The surface this binder covers on its target, a bacterial short-chain dehydrogenase, is mostly helical. It offers a run of nonpolar side chains with polar and charged neighbours, bordered by loops. The binder is a 63-residue minibinder that meets it with a face of β-strands. Every structure and outcome here is a computer prediction, and none has been measured in the laboratory.

Target sequence: MEILINNAGHGLQGSFLGTSVQSTLDMVQLDIASLTVMTRLFGADMRQRGHGRILLVASLLALWGVEDMAVYGASKAYVLRLGDALHREFKRDGVTVTSLCPGMSNTGFAQAAQQKITLGLKLAMMQPAPVVRAGIRALHKGRISIVPGLGNKIGAAIIWATPRWLHQGFFARVMNG

Starting binder sequence: SELVVPIKGKARVVIFRFDEDGNVVKMEVRPYDGSPVPVEPNSLVIIYDEKTESILGHMHRVA

The predicted pose of the binder on its target:
């Protein structure tokens, strides 16, 4: 496997207590566990071969506590943190790990693994082309992460430059209008 | 299609199923008994060695 594009799970909008225990558990299993298992198994294979590229699909929602998408946002924060750690761990083994943080409208990115790069290109074509191109370009450049889109980059920069208590309410208002 | 691999020890099967958009909607993990594993449309099957955790074989089937 030359390139693994790992986008597991789906977002469910709704209050935390308004979501059933089973739905919450399923979301954690799919958004966190499946991504982790797939990355662990193919990552070990790539390390053994001394070459490979892993694109982890996080989200801009990973950057703050998202009201009414609490578990989804938390799962994407998990993905981002995992990607940051693996970027450094795998670099010495010739394996590139890049985290893609798309905006809200671009979170339907398909995730599947194949033996060859062809699957990764097929899955990428299910996303808006500029977002996919940015992710693939960042992956080939060996970047730790990429936030595609100028507006999203500005939003991320503001989050990184401000205290958590300051930006949590602001971005909740942006999400809800 | 089916995935089968020769094994010399204990192995496990991981099966991922995808929706139309390619999101994972199910993951199943079970012991591998050496029999062929059906690979359904829109699924990824991985068989790995339990001790080494190395992939012994994998197959992805697109719709």
């Amino acid at each position: 496997m030359e390139i693994l594009i790992n986008n597991a799970g789906h977002g469910l909008q709704g209050s935390f207590l308004g979501t059933s225990v089973q739905s919450t558990l399923d979301m954690v299993q799919l958004d966190i566990a499946s991504l982790t298992v797939m990355t662990r198994l193919f990552g070990a294979d790539m390390r053994q071969r001394g070459h490979g590229r892993i694109l982890l699909v996080a989200s801009l929602l990973a950057l703050w506590g998202v009201e009414d998408m609490a578990v989804y946002g938390a799962s994407k924060a998990y993905v981002l943190r995992l990607g940051d750690a693996l970027h450094r761990e795998f670099k010495r083994d010739g394996v590139t790990v890049t985290s893609l943080c798309p905006g809200m409208s671009n979170t339907g990115f398909a995730q599947a693994a194949q033996q060859k790069i062809t699957l990764g290109l097929k899955l990428a074509m299910m996303q808006p082309a500029p977002v996919v191109r940015a992710g693939i370009r960042a992956l080939h450049k060996g970047r730790i992460s990429i936030v595609p889109g100028l507006g999203n980059k500005i939003g991320a920069a503001i989050i990184w430059a401000t205290p958590r208590w300051l930006h949590q309410g602001f971005f909740a208002r942006v999400m809800n209008g | 299609s089916e995935l089968v691999v020769p094994i010399k020890g204990k192995a496990r099967v991981v099966i991922f199923r995808f929706d139309e958009d390619g999101n994972v909607v199910k993951m199943e993990v079970r012991p591998y008994d050496g029999s062929p594993v059906p690979v359904e449309p829109n699924s990824l099957v991985i068989i790995y060695d339990e001790k080494t955790e190395s992939i012994l074989g994998h197959m992805h089937r697109v719709a």

Each step changes the working design, meaning the best binder so far.

The first step, I55Q on strand 4, comes out about level with the start in the prediction. The isoleucine rests against target L41 and F42. Glutamine still touches F42 and hydrogen bonds to the backbone of L41, so a polar contact may be compensating for a nonpolar one. The working design keeps I55.

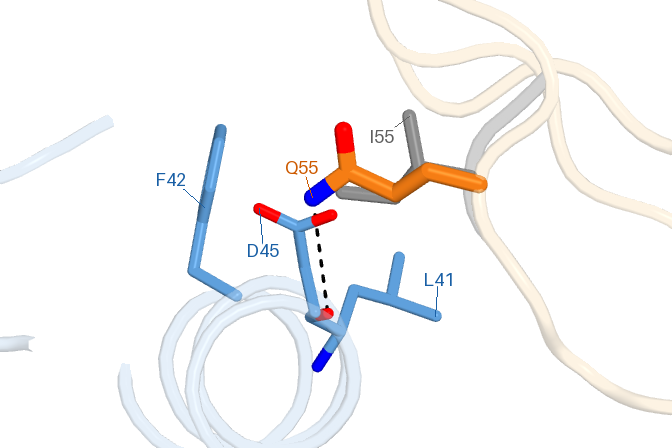
I55Q beside target L41, F42 and D45, with the old side chain in gray, the new one in orange and target residues in blue. Dashes in these pictures mark polar contacts in a single prediction; only those that persist from model to model count as bonds in the text.

I46F/Y48V, on strand 3, underperforms badly in silico. Beforehand, binder I46 lies against target L41 and F42, and binder Y48 against L41; afterwards, the binder cannot be placed with confidence. Phenylalanine may crowd the patch, or valine may leave it uncovered, but the pair does not tell us which. Both are dropped.

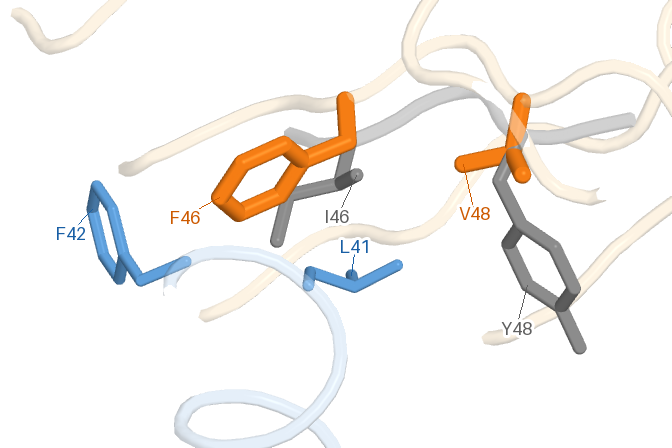
I46F/Y48V with target L41 and F42.

With E20L/H60F, predicted affinity is essentially unchanged. Binder position 20, in a loop, has no stable contact with the target as either residue. On strand 4, phenylalanine gives up the histidine's contact with target L119, which suggests that this contact contributes little. Neither change is kept.

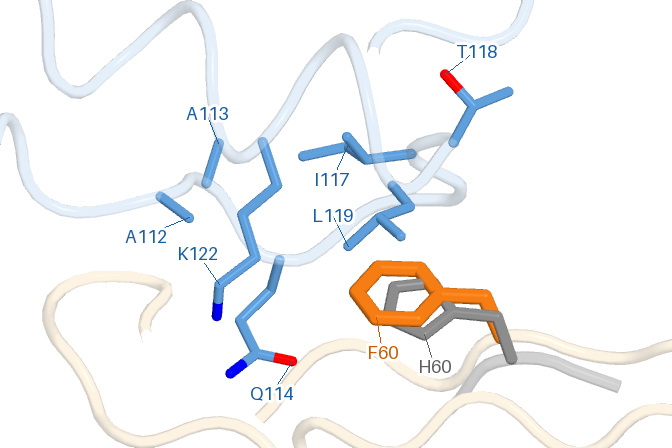
H60F near target I117, T118, L119 and their neighbours.

V4R, in a binder loop, comes out ahead in the prediction and enters the working design. Neither valine nor arginine engages the target steadily. Elsewhere, binder F18 now meets target M38, and binder L44 meets target F42. The effect may be indirect, but the contacts do not show how it arises.

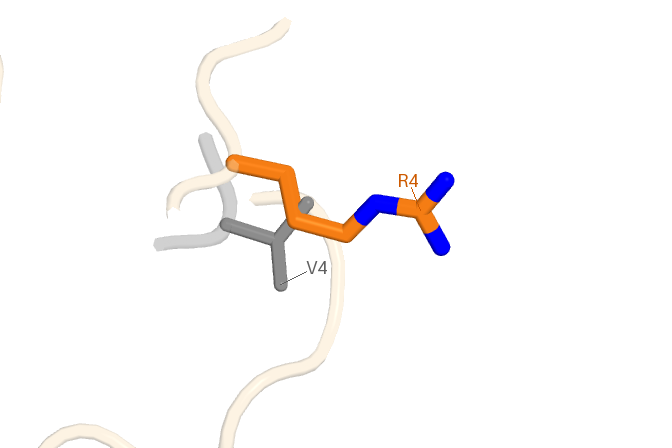
V4R, with no target residue close enough to be drawn.

Y48R/E53R gives far lower predicted affinity and is discarded. Binder Y48 covers target L41, while E53, on strand 4, forms a salt bridge with target R40. With the arginines, no reliable binding position emerges. Plausibly one puts charge against a nonpolar surface and the other turns attraction into repulsion, though their shares cannot be separated.

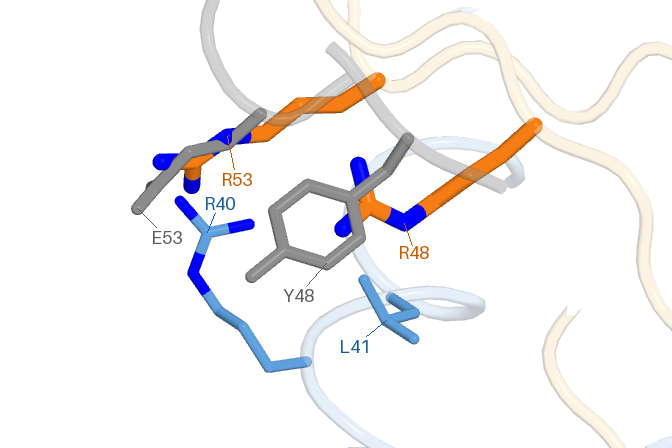
Y48R/E53R with target R40 and L41.

On strand 4, H58V underperforms the working design in silico. Histidine leans on target F42, whereas valine makes no lasting contact and is probably too short to reach. Other contacts also disappear, including the hydrogen bond from binder N23 to target N7. H58 stays.

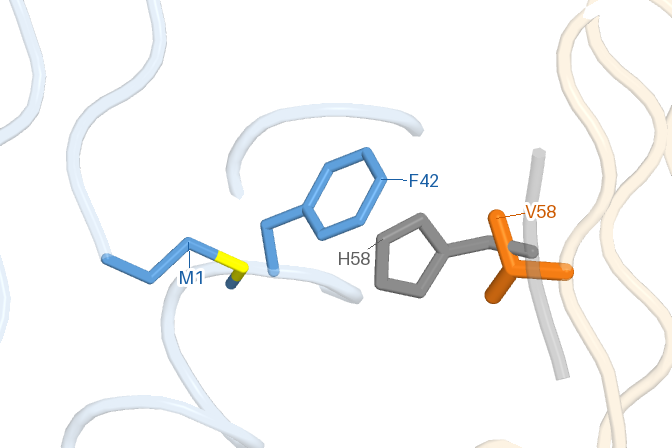
H58V with target M1 and F42.

The step N23K/V29E, on strand 2, makes little difference to predicted affinity. Binder N23 hydrogen bonds to target N7 and touches G9, while lysine merely rests against N7. Binder position 29 has no steady partner either way. The contacts do not explain why the lost bond is tolerated, and the pair is not adopted.

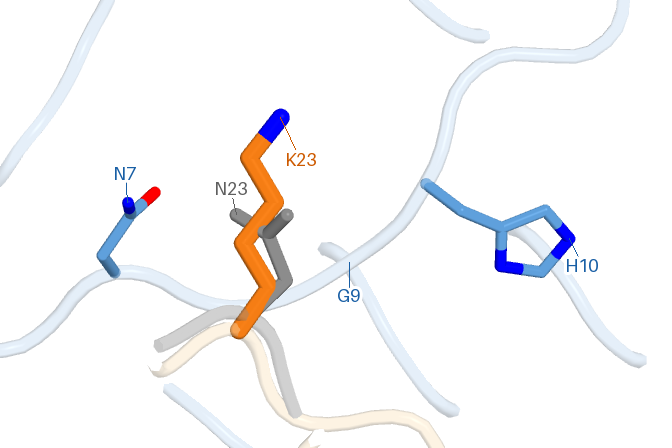
N23K with target N7, G9 and H10.

H58R roughly ties with the working design in the prediction. Unlike valine, arginine preserves the contact with target F42, consistent with a need for reach at this position. It also brings its positive charge near target R49, which may offset any benefit. Histidine is retained.

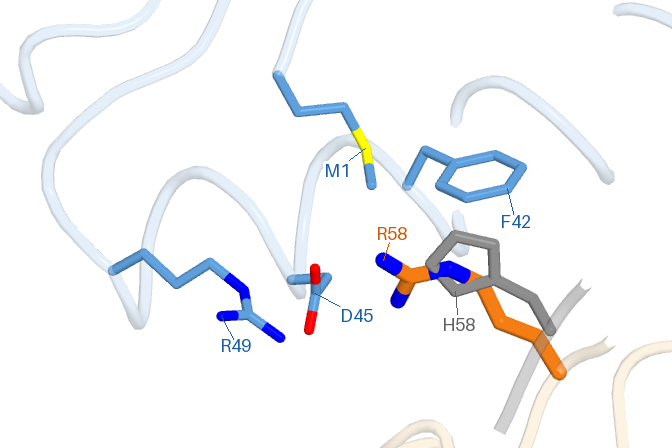
H58R among target M1, F42, D45 and R49.

Predicted affinity is lower for D19M, on strand 1. The aspartate hydrogen bonds to target H10, and methionine finds no stable replacement. Binder N23 and V24 also lose contacts with target N7 and A8, so D19 may help hold this edge of the binder against the target loop. It remains in place.

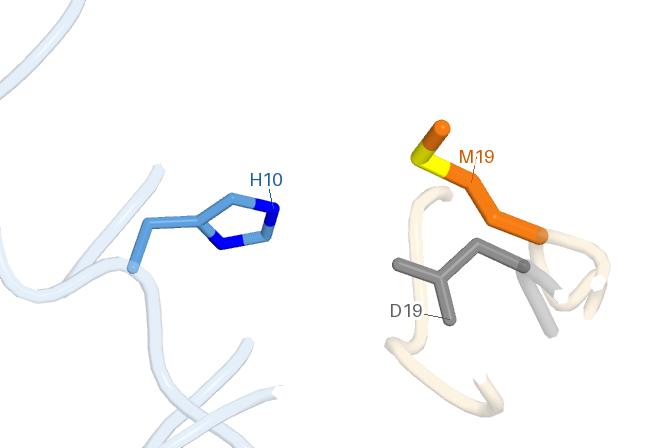
D19M with target H10.

M27W/E53D outperforms the working design in silico, and both changes are carried forward. On strand 2, methionine sits against target A33, S34 and V37. Tryptophan keeps those contacts and extends to target Q29, hydrogen bonding to its backbone. An indole ring offers both a broad surface and an NH donor, which seems to suit this helix. The shorter acid at binder position 53 preserves the salt bridge with target R40. This step alone cannot divide the credit.

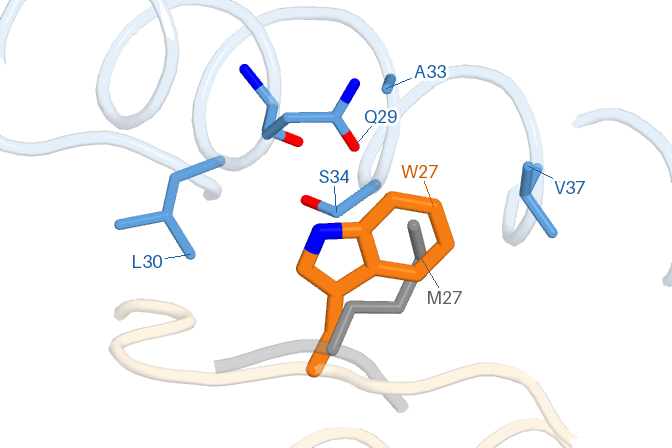
M27W with target Q29, L30, A33, S34 and V37.

With N23T/H58Y, predicted affinity is higher, and the pair joins the working design. Threonine keeps the hydrogen bond to target N7 and nestles along the loop from N7 to H10. Tyrosine keeps the histidine's contact with target F42 and also reaches target M1, hydrogen bonding to its backbone. Each adds contact without giving up the old interaction, so either or both could be responsible.

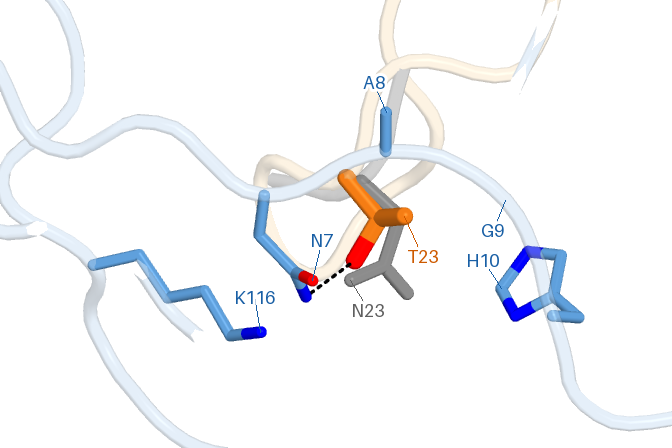
N23T with target N7, A8, G9, H10 and K116, the old binder laid onto the new pose.

K26Y/S54Q, on strands 2 and 4, comes out behind in the prediction. Before and after, binder position 26 only grazes target L30, and position 54 only grazes target Q48. The losses appear elsewhere, as binder T23 and V24 lose their hydrogen bonds to target N7. The local contacts do not say why. Both changes are set aside.

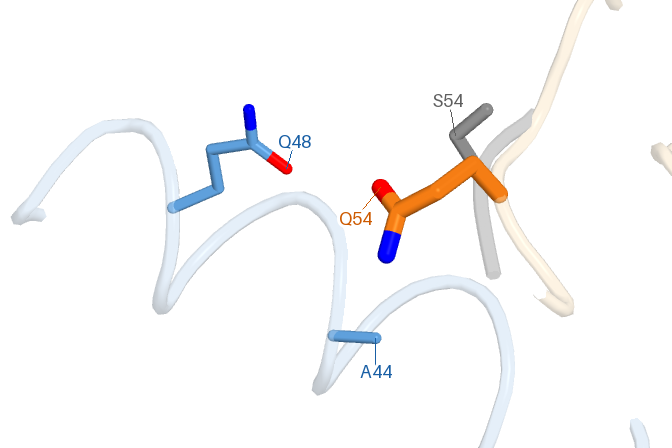
S54Q with target A44 and Q48.

W27M, made alone, underperforms by a wide margin in silico. Methionine still covers target A33, S34 and V37, but loses the contacts with Q29 and L30 and the hydrogen bond to the Q29 backbone. Binder Y58 also loses its bond to target M1. Because this reversal isolates position 27, it shows that tryptophan matters in its own right, and W27 stays.

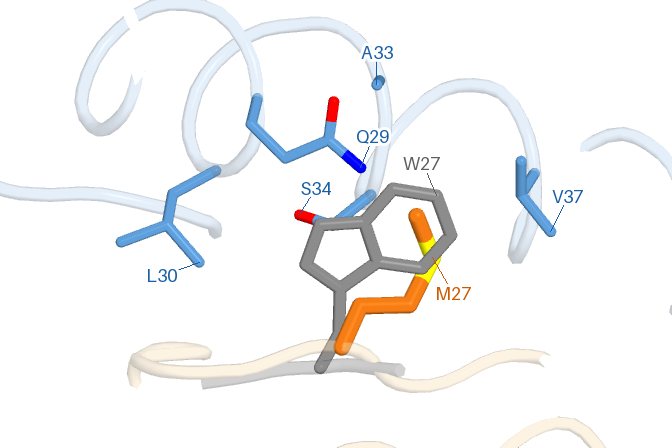
W27M with target Q29, L30, A33, S34 and V37.

W27M/I46V falls far behind the working design in the prediction and is dropped. Methionine again gives up target Q29 and L30, while valine on strand 3 still touches target L41 and F42, as isoleucine does. Losing tryptophan could account for the result, so we learn little about I46V itself.

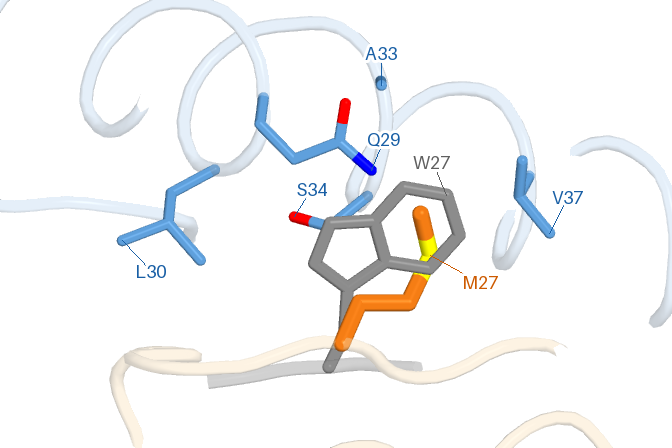
W27M, from W27M/I46V, beside target Q29, L30, A33, S34 and V37.

For V25R, on strand 2, predicted affinity holds about steady. Valine contacts target H10, whereas arginine just brushes target L30. The valine's contact therefore seems dispensable, but the working design is left as it is.

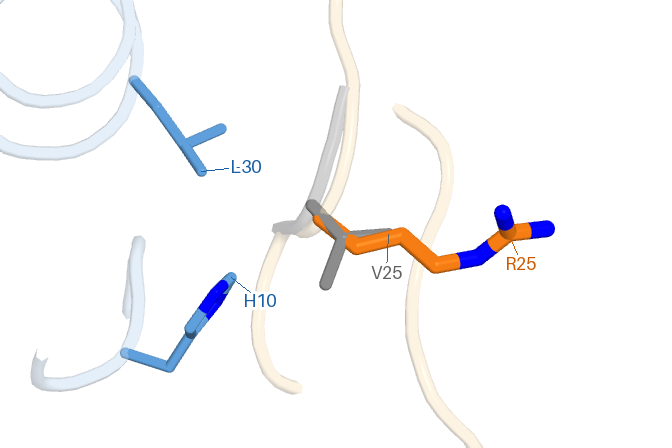
V25R with target H10 and L30.

V24S/I55L sharply lowers predicted affinity and is not kept. Binder V24, on strand 2, makes backbone-to-backbone hydrogen bonds with target N7 and G9 and sits against A8. In the variant the binder shifts, serine lies against target D26, and binder T23 loses its hold on N7 and A8. Leucine at binder position 55 keeps target F42 but trades L41 for D45. Both changes remove β-branched residues, which favor strands, so either might unsettle the sheet.

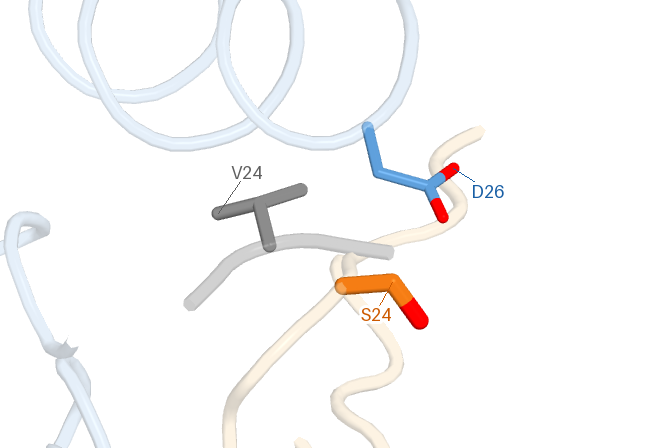
V24S with target D26, the old binder laid onto the new pose.

The best design overall carries V4R/N23T/M27W/E53D/H58Y. It far outperforms the start in silico, and its interface is predicted with confidence.

Final binder sequence: SELRVPIKGKARVVIFRFDEDGTVVKWEVRPYDGSPVPVEPNSLVIIYDEKTDSILGYMHRVA

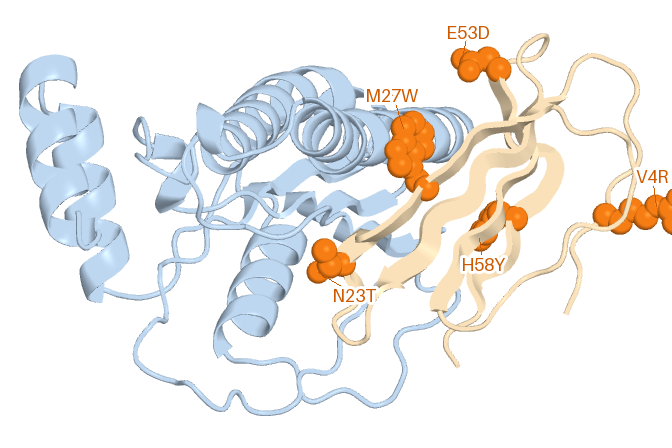
The whole final complex, with the target in pale blue, the binder in pale orange and side chains that differ from the start as orange spheres.

Against this target, the predictions favor a sheet with a nonpolar centre and hydrogen bonds around its rim. Binder V14, F16, F18, L44, I46, Y48 and I55 cover target S34, M38, L41 and F42, although position 55 tolerates glutamine. The clearest preference is for tryptophan at binder position 27, spanning target Q29 to V37. Binder position 58 appears to need a side chain long enough to reach target F42, and tyrosine there also reaches M1. An acid at binder position 53 pairs with target R40. The target loop from N7 to H10 is best met by aspartate at binder position 19, a small hydrogen-bonding residue at 23 and valine at 24, with its backbone paired to the loop. Arginine at binder position 4 is favored for reasons the contacts leave open.

The predictions argue against methionine at binder positions 19 or 27, valine at 58, and changes that pull strand 2 off the target loop. They also disfavor resizing binder positions 46 and 48 together, or placing arginines opposite target R40 and L41, though those warnings rest on paired changes.